Designing a nanobody against ribonuclease P protein component 2

The target is ribonuclease P protein component 2 from an unclassified member of Candidatus Bathyarchaeota, possibly just one domain of it. Ribonuclease P is the enzyme that trims the 5′ end of precursor tRNAs.

Target sequence: MPVRGIRRRYLLFNVSTESTPPEKAIWETLRDSILTLYGSKGLSLIDPNLIEYNVETRNGIVRCTHDTERFLRASLASIVNISCTPAAVRIQRTSGTIKALRKKAGIEKPKKEARS

The binder is a 125-residue nanobody (VHH), starting from this sequence: QVQLVETGGGLVQAGGSLRLSCAASGRTSSILIMAWFRQAPGTEREFVALITRRGRSSYADSVKGRFVISRDNDKNMAYLQMNSLKSEDTAIYYCGAIAEPRAVPFDNPEGYDYWGQGTQVTVSS

A model of the two together, with the target as the first chain:
Amino acid sequence: MPVRGIRRRYLLFNVSTESTPPEKAIWETLRDSILTLYGSKGLSLIDPNLIEYNVETRNGIVRCTHDTERFLRASLASIVNISCTPAAVRIQRTSGTIKALRKKAGIEKPKKEARS
Amino acid sequence: QVQLVETGGGLVQAGGSLRLSCAASGRTSSILIMAWFRQAPGTEREFVALITRRGRSSYADSVKGRFVISRDNDKNMAYLQMNSLKSEDTAIYYCGAIAEPRAVPFDNPEGYDYWGQGTQVTVSS
Repeated sequence: MPVRGIRRRYLLFNVSTESTPPEKAIWETLRDSILTLYGSKGLSLIDPNLIEYNVETRNGIVRCTHDTERFLRASLASIVNISCTPAAVRIQRTSGTIKALRKKAGIEKPKKEARS
Repeated sequence: QVQLVETGGGLVQAGGSLRLSCAASGRTSSILIMAWFRQAPGTEREFVALITRRGRSSYADSVKGRFVISRDNDKNMAYLQMNSLKSEDTAIYYCGAIAEPRAVPFDNPEGYDYWGQGTQVTVSS
């Protein structure tokens, strides 16, 4: 059942910037950073997937392969612009499960709790 | 503080096979990528194959389908099985390792922190 490369790592990150970049811009910046640093072989090995991104909080979750997390960390750390606006990406936690990241970030609580 | 030692090189006839071994010692738990490169006289060091800690691999187009890289983490070994050898495979083969990520593609030797001394492979007609 499980094969090589099935084990995943999930990174919770926040974007520090003065703008409100959309999810597409976040993804393209992340992918392009990986391509710039590590090329197409690196992109294939890291196998990044932007699981979610909240434009209001600027919190996001990105998935990679377990054994390439340090390369993804380096790629995120190298980001200094998003859509020509200064930006930085801060990794807040990592986990092997997306549920653990959502719980810690407070994003697992559905909209039904939005009323105070 | 990783040492890499290659073995298994030698003289082989075209169409034959060889298996190279790379033994790692020292802080081997820090190794993220192990790779084989090769260098023929008068050329630059050329990427051959790499393998991640969990066994995912990538190959240069020139060796795809003929060479197989593998890794035994318990023994701190990487292997390169070379089949259907050609005269253009003649080179010194180097084992390399990445322990600290750099901003350099994986097929670029400048991204590798450690190197072995190399082992000669000579493919005769």

The site on the target is largely helical, taking in Leu37, Tyr38, Lys41, Gly42, Leu45, Ile46, Arg70, Phe71 and Ala74. Strand residue Thr65 and loop residues Ile6, Arg7, Gly39, His66, Asp67 and Thr68 complete it. Numbering runs sequentially along each chain and follows no antibody scheme.

All structures and outcomes here are model predictions, and none comes from an experiment. Each candidate carries one or more replacements in the binder and is compared with the baseline, meaning the best design up to that point.

Candidate 1. S58A/P101V/F106L is predicted to be neutral, so the starting design remains the baseline. In CDR3, Leu106 keeps the target's Tyr38 and Phe71 but lacks the phenylalanine's reach to Gly42 and Leu45, while Val101 lies against Arg70 and Phe71 as proline did. CDR2's Ala58 settles against target Lys41. The binder's Glu100 loses its salt bridge to Arg70 and its Asp107 gains one to Lys41, so gains and losses may roughly cancel.

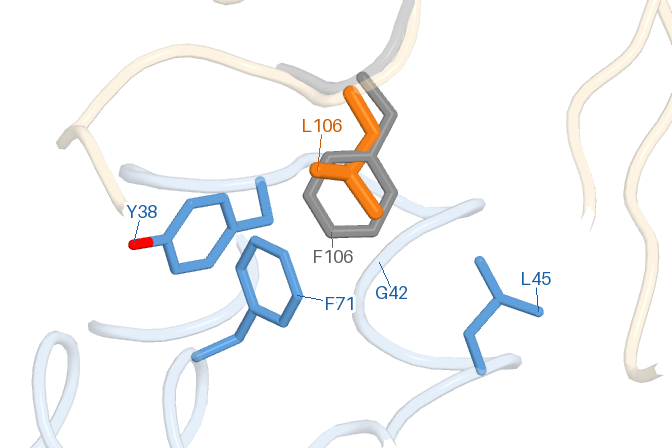
F106L near Tyr38, Gly42, Leu45 and Phe71, with the old side chain in gray, the new one in orange and target residues in blue. Only one of the repeated predictions is pictured each time, with dashes for its possible hydrogen bonds; the discussion ignores those that don't recur across predictions.

Candidate 2. With L32I/R56Y, predicted binding is far weaker, and the complex cannot be modelled reliably. In the baseline, CDR1's Leu32 rests on the target's Arg70 and Phe71. CDR2's Arg56 lies along target Leu45 and Thr65 and hydrogen-bonds to the Leu45 backbone. A rigid tyrosine may be unable to reproduce that reach, but either replacement could be responsible.

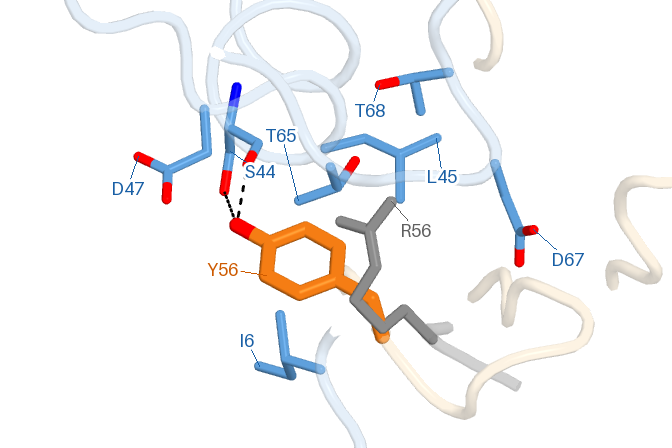
R56Y with target residues including Leu45, Thr65 and Asp67.

Candidate 3. V104A is predicted to be helpful and becomes the baseline. This CDR3 residue hydrogen-bonds to the target's Leu37 backbone to backbone, which alanine does just as valine did. The binder's Ala103 eases off Leu37, while its Thr52 gains packing against target Asp67 and its Asp107 against Lys41. The smaller side chain may let the loop seat more comfortably.

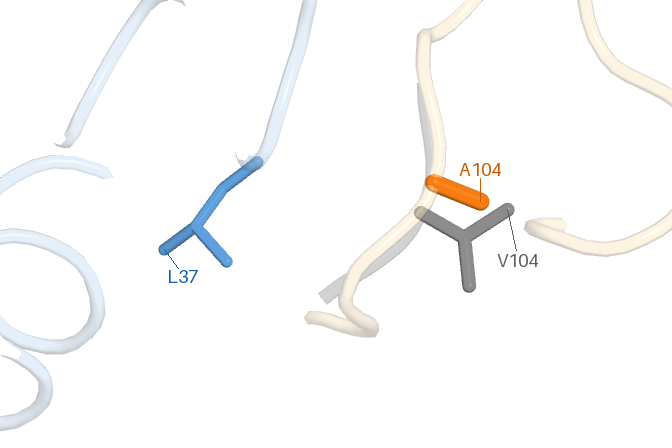
V104A beside target Leu37.

Candidate 4. R54I/G55H/D107E scores below the baseline. CDR2's Arg54 sits uncomfortably near the target's positive Arg7, but its backbone hydrogen-bonds to Asp67. Isoleucine removes the repulsion and touches Ile6, His66 and Asp67, yet loses that bond. His55 finds no lasting partner, and Glu107 meets Lys41 as aspartate did. The lost bond or the loss of a flexible glycine could explain the drop.

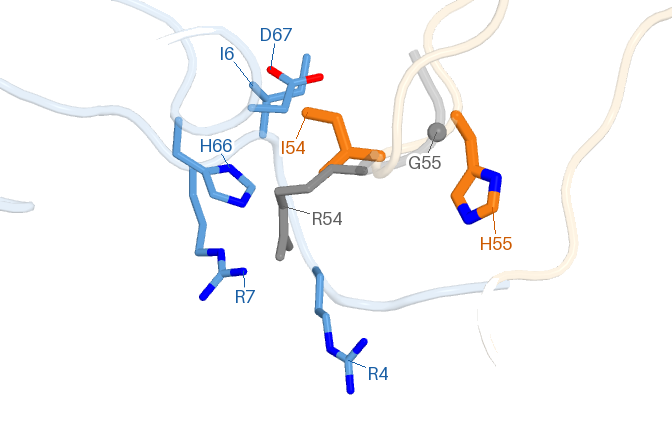
R54I and G55H near target Ile6, Arg7, His66 and Asp67.

Candidate 5. L32V/A99S is predicted to be strongly deleterious. Val32 still reaches the target's Phe71 but falls short of Arg70, while CDR3's Ser99 makes a backbone hydrogen bond to Arg70, which alanine only grazed. These modest shifts hardly explain so large a drop. Both replacements for Leu32 so far branch at the beta carbon and might distort CDR1, though neither is tested alone.

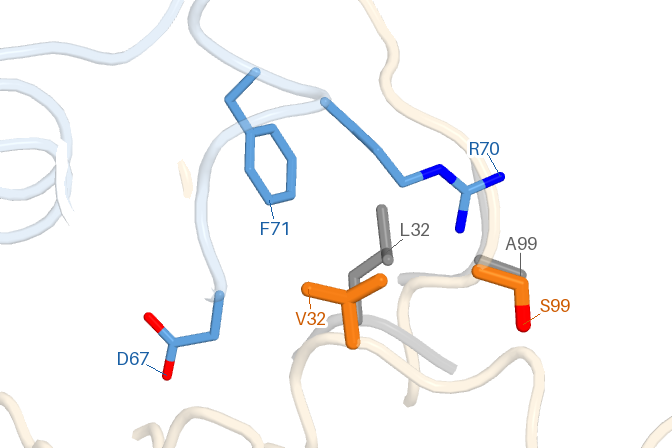
L32V and A99S near target Asp67, Arg70 and Phe71.

Candidate 6. F106E makes predicted binding much weaker and leaves no dependable model of the complex. The binder's Phe106 covers a patch formed by the target's Tyr38, Gly42, Leu45 and Phe71. Glutamate would put a charge on that nonpolar surface, with a likely cost for shedding its water. As a lone replacement, this is direct evidence that position 106 matters.

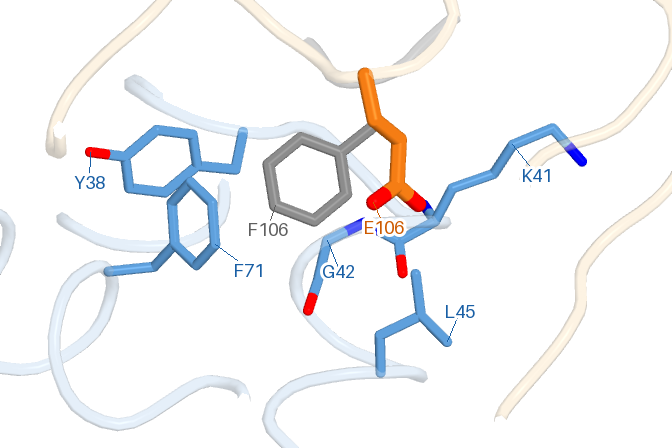
F106E laid onto the earlier design's pose, near target Tyr38, Lys41, Gly42, Leu45 and Phe71.

Candidate 7. R54E/A103P is predicted to be beneficial, and both replacements are carried forward. Where the binder's Arg54 faced a matching charge, Glu54 forms a salt bridge with the target's Arg7. It also hydrogen-bonds to His66 and keeps the backbone bond to Asp67, although it now sits near that residue's negative charge. Pro103 only skims Leu37, as alanine did. The charge reversal is the likelier source of the gain, but proline may also help by stiffening CDR3.

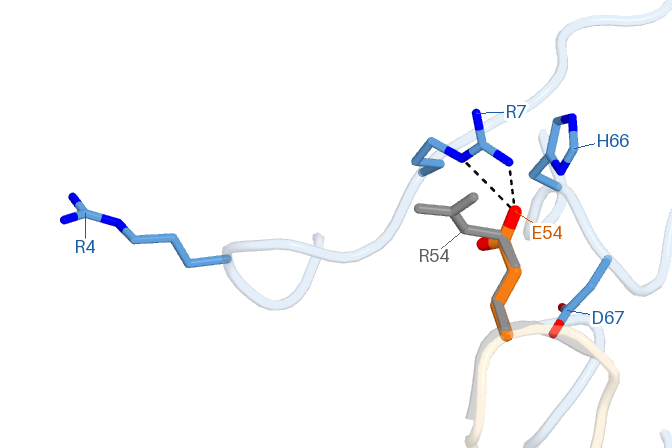
R54E among target Arg4, Arg7, His66 and Asp67.

Candidate 8. R56Y/P101K/P103F scores far below the baseline, with no trustworthy binding arrangement. By now the binder's Arg56 lies against target Ile6, Leu45 and Thr65, hydrogen-bonds to Thr65 and the Leu45 backbone, and forms a salt bridge with Asp67. Tyrosine cannot supply that charge. Lys101 would also bring a positive group near target Arg70, and removing both prolines may loosen CDR3, so the cause stays ambiguous.

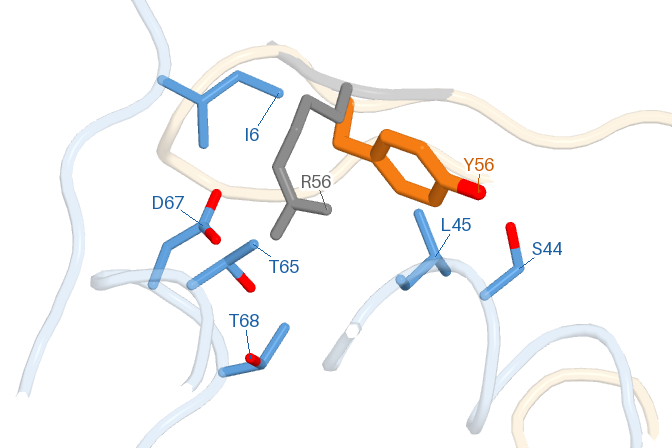
R56Y laid onto the earlier design's pose, near target Ile6, Leu45, Thr65 and Asp67.

Candidate 9. For S58A/A99V/F106W, predicted binding is stronger, making this the new baseline. Trp106 covers the same target patch as phenylalanine, extends to Ile46 and adds a backbone-to-backbone hydrogen bond with Tyr38. Ala58 trades serine's hydrogen bond to Lys41 for packing, and Val99 gives up a backbone bond to Arg70. Elsewhere, the binder's Pro101 gains contact with Ala74 and a backbone bond to Tyr38, and its Arg53 gains a backbone bond to Asp67. Fuller coverage by the larger ring is a plausible explanation, though the tryptophan is not tested by itself.

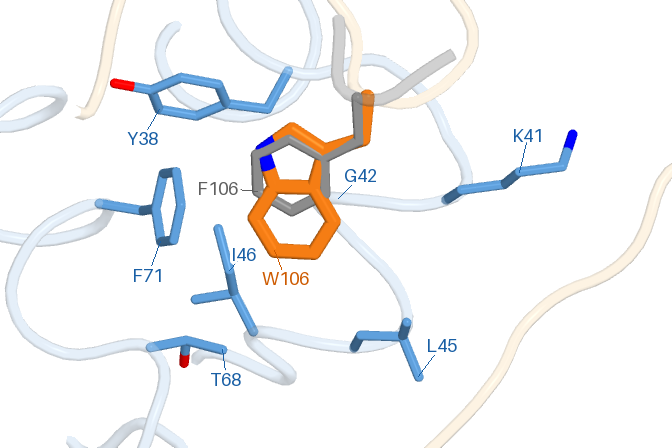
F106W with target residues including Tyr38, Gly42, Leu45, Ile46 and Phe71.

Candidate 10. S57G is predicted to be harmless but brings no gain, so the baseline stands. Serine and glycine at this CDR2 position both make only glancing contact with the target's Leu45. The serine side chain apparently contributes little to the interface.

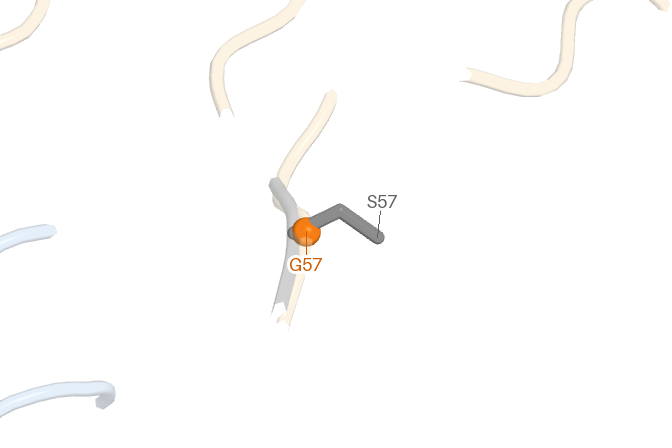
S57G, with no target residue close enough to be drawn.

Candidate 11. L50F/E54D is predicted to be harmful. Asp54 keeps the backbone bond to target Asp67 and stays near its negative charge, but loses the Arg7 salt bridge and the His66 hydrogen bond, probably because it is one carbon shorter. CDR2's Phe50 presses against Lys41 and Leu45, which leucine only brushed. Meanwhile the binder's Thr52 leaves Leu45, Asp107 leaves Lys41, and Trp106 loses its backbone bond to Tyr38. Crowding by the new ring may therefore share the blame.

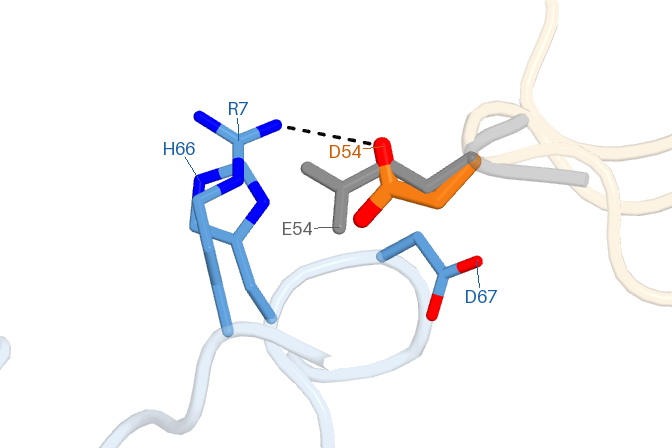
E54D near target Arg7, His66 and Asp67.

Candidate 12. Y59R/P101L/W106G scores far below the baseline, and the binder shifts on the target. Gly106 abandons the nonpolar patch and makes just a backbone hydrogen bond to Lys41. Leu101 moves into the vacated area, touching Tyr38, Lys41, Gly42, Leu45 and Phe71, while the binder's Leu32 and Ile33 slide from Phe71 toward Leu45. CDR2's Arg59 finds no stable partner, where tyrosine grazed Lys41. The rearrangement suggests that the large ring at 106 helps hold the binder in position.

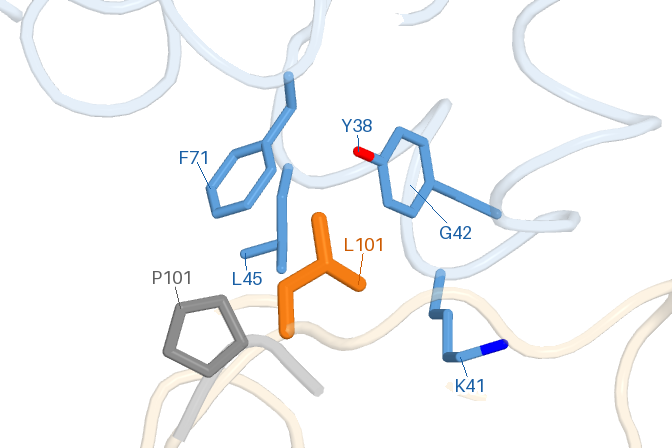
P101L with the old binder laid onto the new pose, near target Tyr38, Lys41, Gly42, Leu45 and Phe71.

Candidate 13. I33P/R56E gives much weaker predicted binding, and no convincing complex emerges. CDR1's Ile33 normally leans on the target's Phe71, and proline could disturb both that contact and the loop's backbone. Glu56 would face target Asp67 with a repelling charge in place of arginine's salt bridge. Every candidate lacking Arg56 has fared very poorly, although each carries other replacements too.

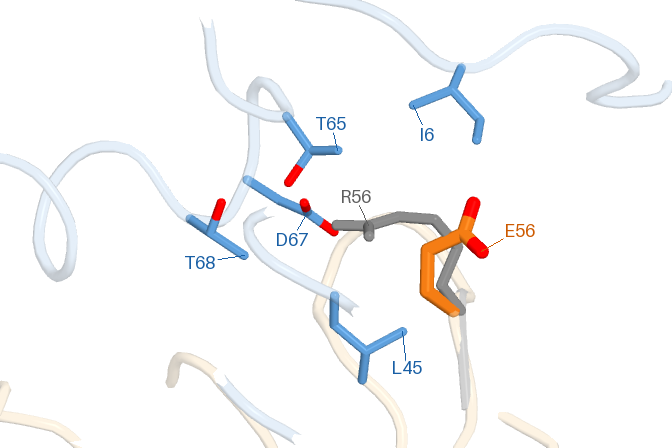
R56E laid onto the earlier design's pose, near target Ile6, Leu45, Thr65 and Asp67.

Candidate 14. P103L is predicted to be deleterious. Leucine makes fuller contact with the target's Leu37 than proline did, but its neighbors pay for it. The binder's Ala104 loses its backbone bond to Leu37, and Pro101 loses both Ala74 and its backbone bond to Tyr38, which Arg102 takes over. A bulky side chain here seems to pull CDR3 out of its preferred shape.

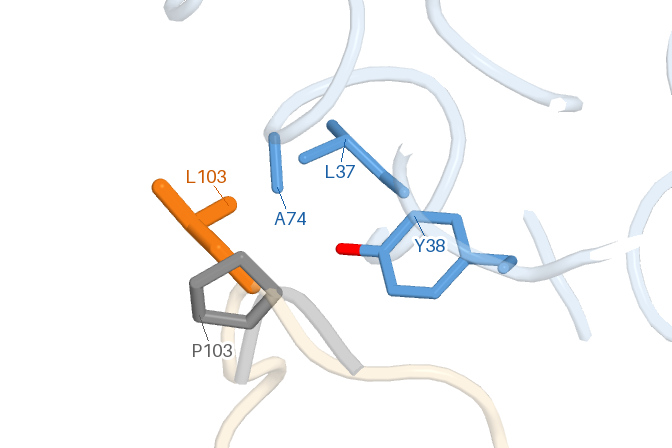
P103L near target Leu37, Tyr38 and Ala74.

Candidate 15. R53N scores level with the baseline and is not kept. CDR2's Asn53 only brushes the target's Asp67, without the backbone hydrogen bond seen with arginine, and the binder's Thr52 slips off Leu45. Neither contact appears essential.

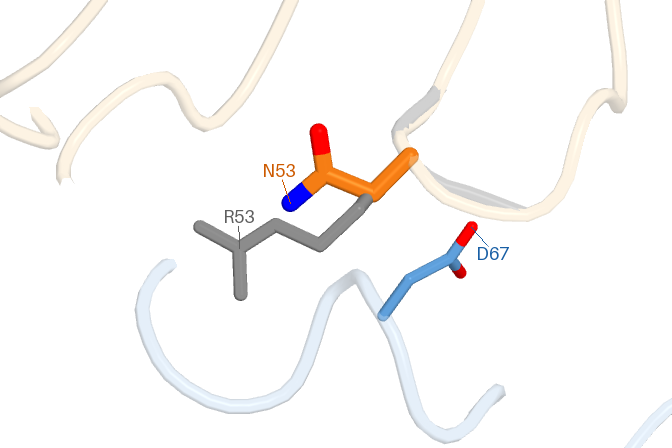
R53N beside target Asp67.

Candidate 16. I98T is predicted to be neutral, leaving the baseline unchanged. The smaller, more polar threonine in CDR3 scarcely reaches the target's Phe71, against which isoleucine rested, and the binder's Leu32 loses contact with Arg70. Other binder residues still cover Phe71, which may explain the tolerance. The result also suggests that losing the Leu32 contact with Arg70 is not enough to account for candidate 5.

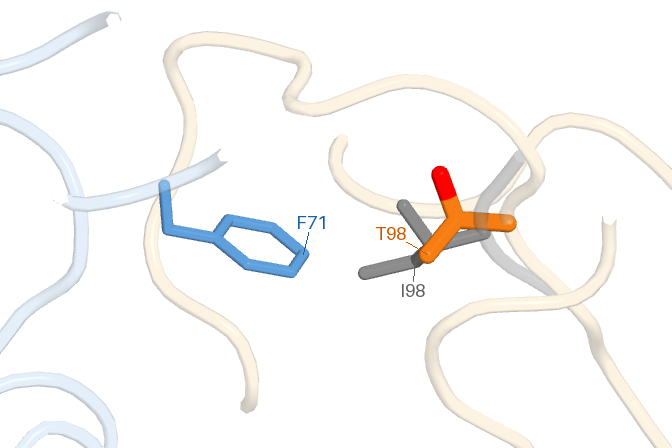
I98T beside target Phe71.

The best design overall is candidate 9, which carries R54E/S58A/A99V/A103P/V104A/F106W relative to the start. Its predicted binding is far stronger than the starting design's, and its interface is modelled with confidence.

Final sequence: QVQLVETGGGLVQAGGSLRLSCAASGRTSSILIMAWFRQAPGTEREFVALITREGRSAYADSVKGRFVISRDNDKNMAYLQMNSLKSEDTAIYYCGAIVEPRPAPWDNPEGYDYWGQGTQVTVSS

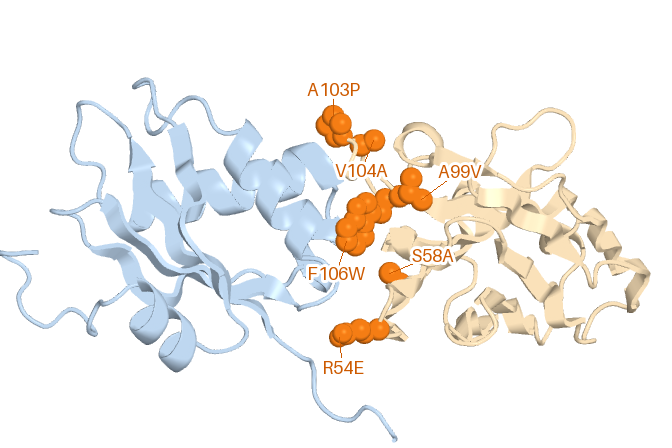
The whole final complex, with the target in pale blue, the binder in pale orange and side chains that differ from the start as orange spheres.

For this target, the predictions favor a large hydrophobic side chain at binder position 106, covering the target's Tyr38, Gly42, Leu45, Ile46 and Phe71. Tryptophan appears in the best design, and leucine is tolerated in combination, while glutamate and glycine are ones to avoid. The surrounding CDR3 loop does best with compact residues, Pro103 and Ala104, which appear to preserve its backbone bonds to target Leu37 and Tyr38. Extra bulk at 103 is disfavored even when it adds contact.

In CDR2, the predictions favor charges that complement the target and are long enough to reach it: Glu54 for Arg7 and His66, and Arg56 for Asp67, Thr65 and the Leu45 backbone. Candidates with isoleucine or aspartate at 54, or tyrosine or glutamate at 56, all do worse, as do those altering Leu32 or Ile33 beside target Phe71. That evidence comes from combined replacements, so keeping these residues is a cautious inference. Binder positions 53, 57 and 98 each accept the single replacement tried with little predicted change, and look like the places with the most freedom.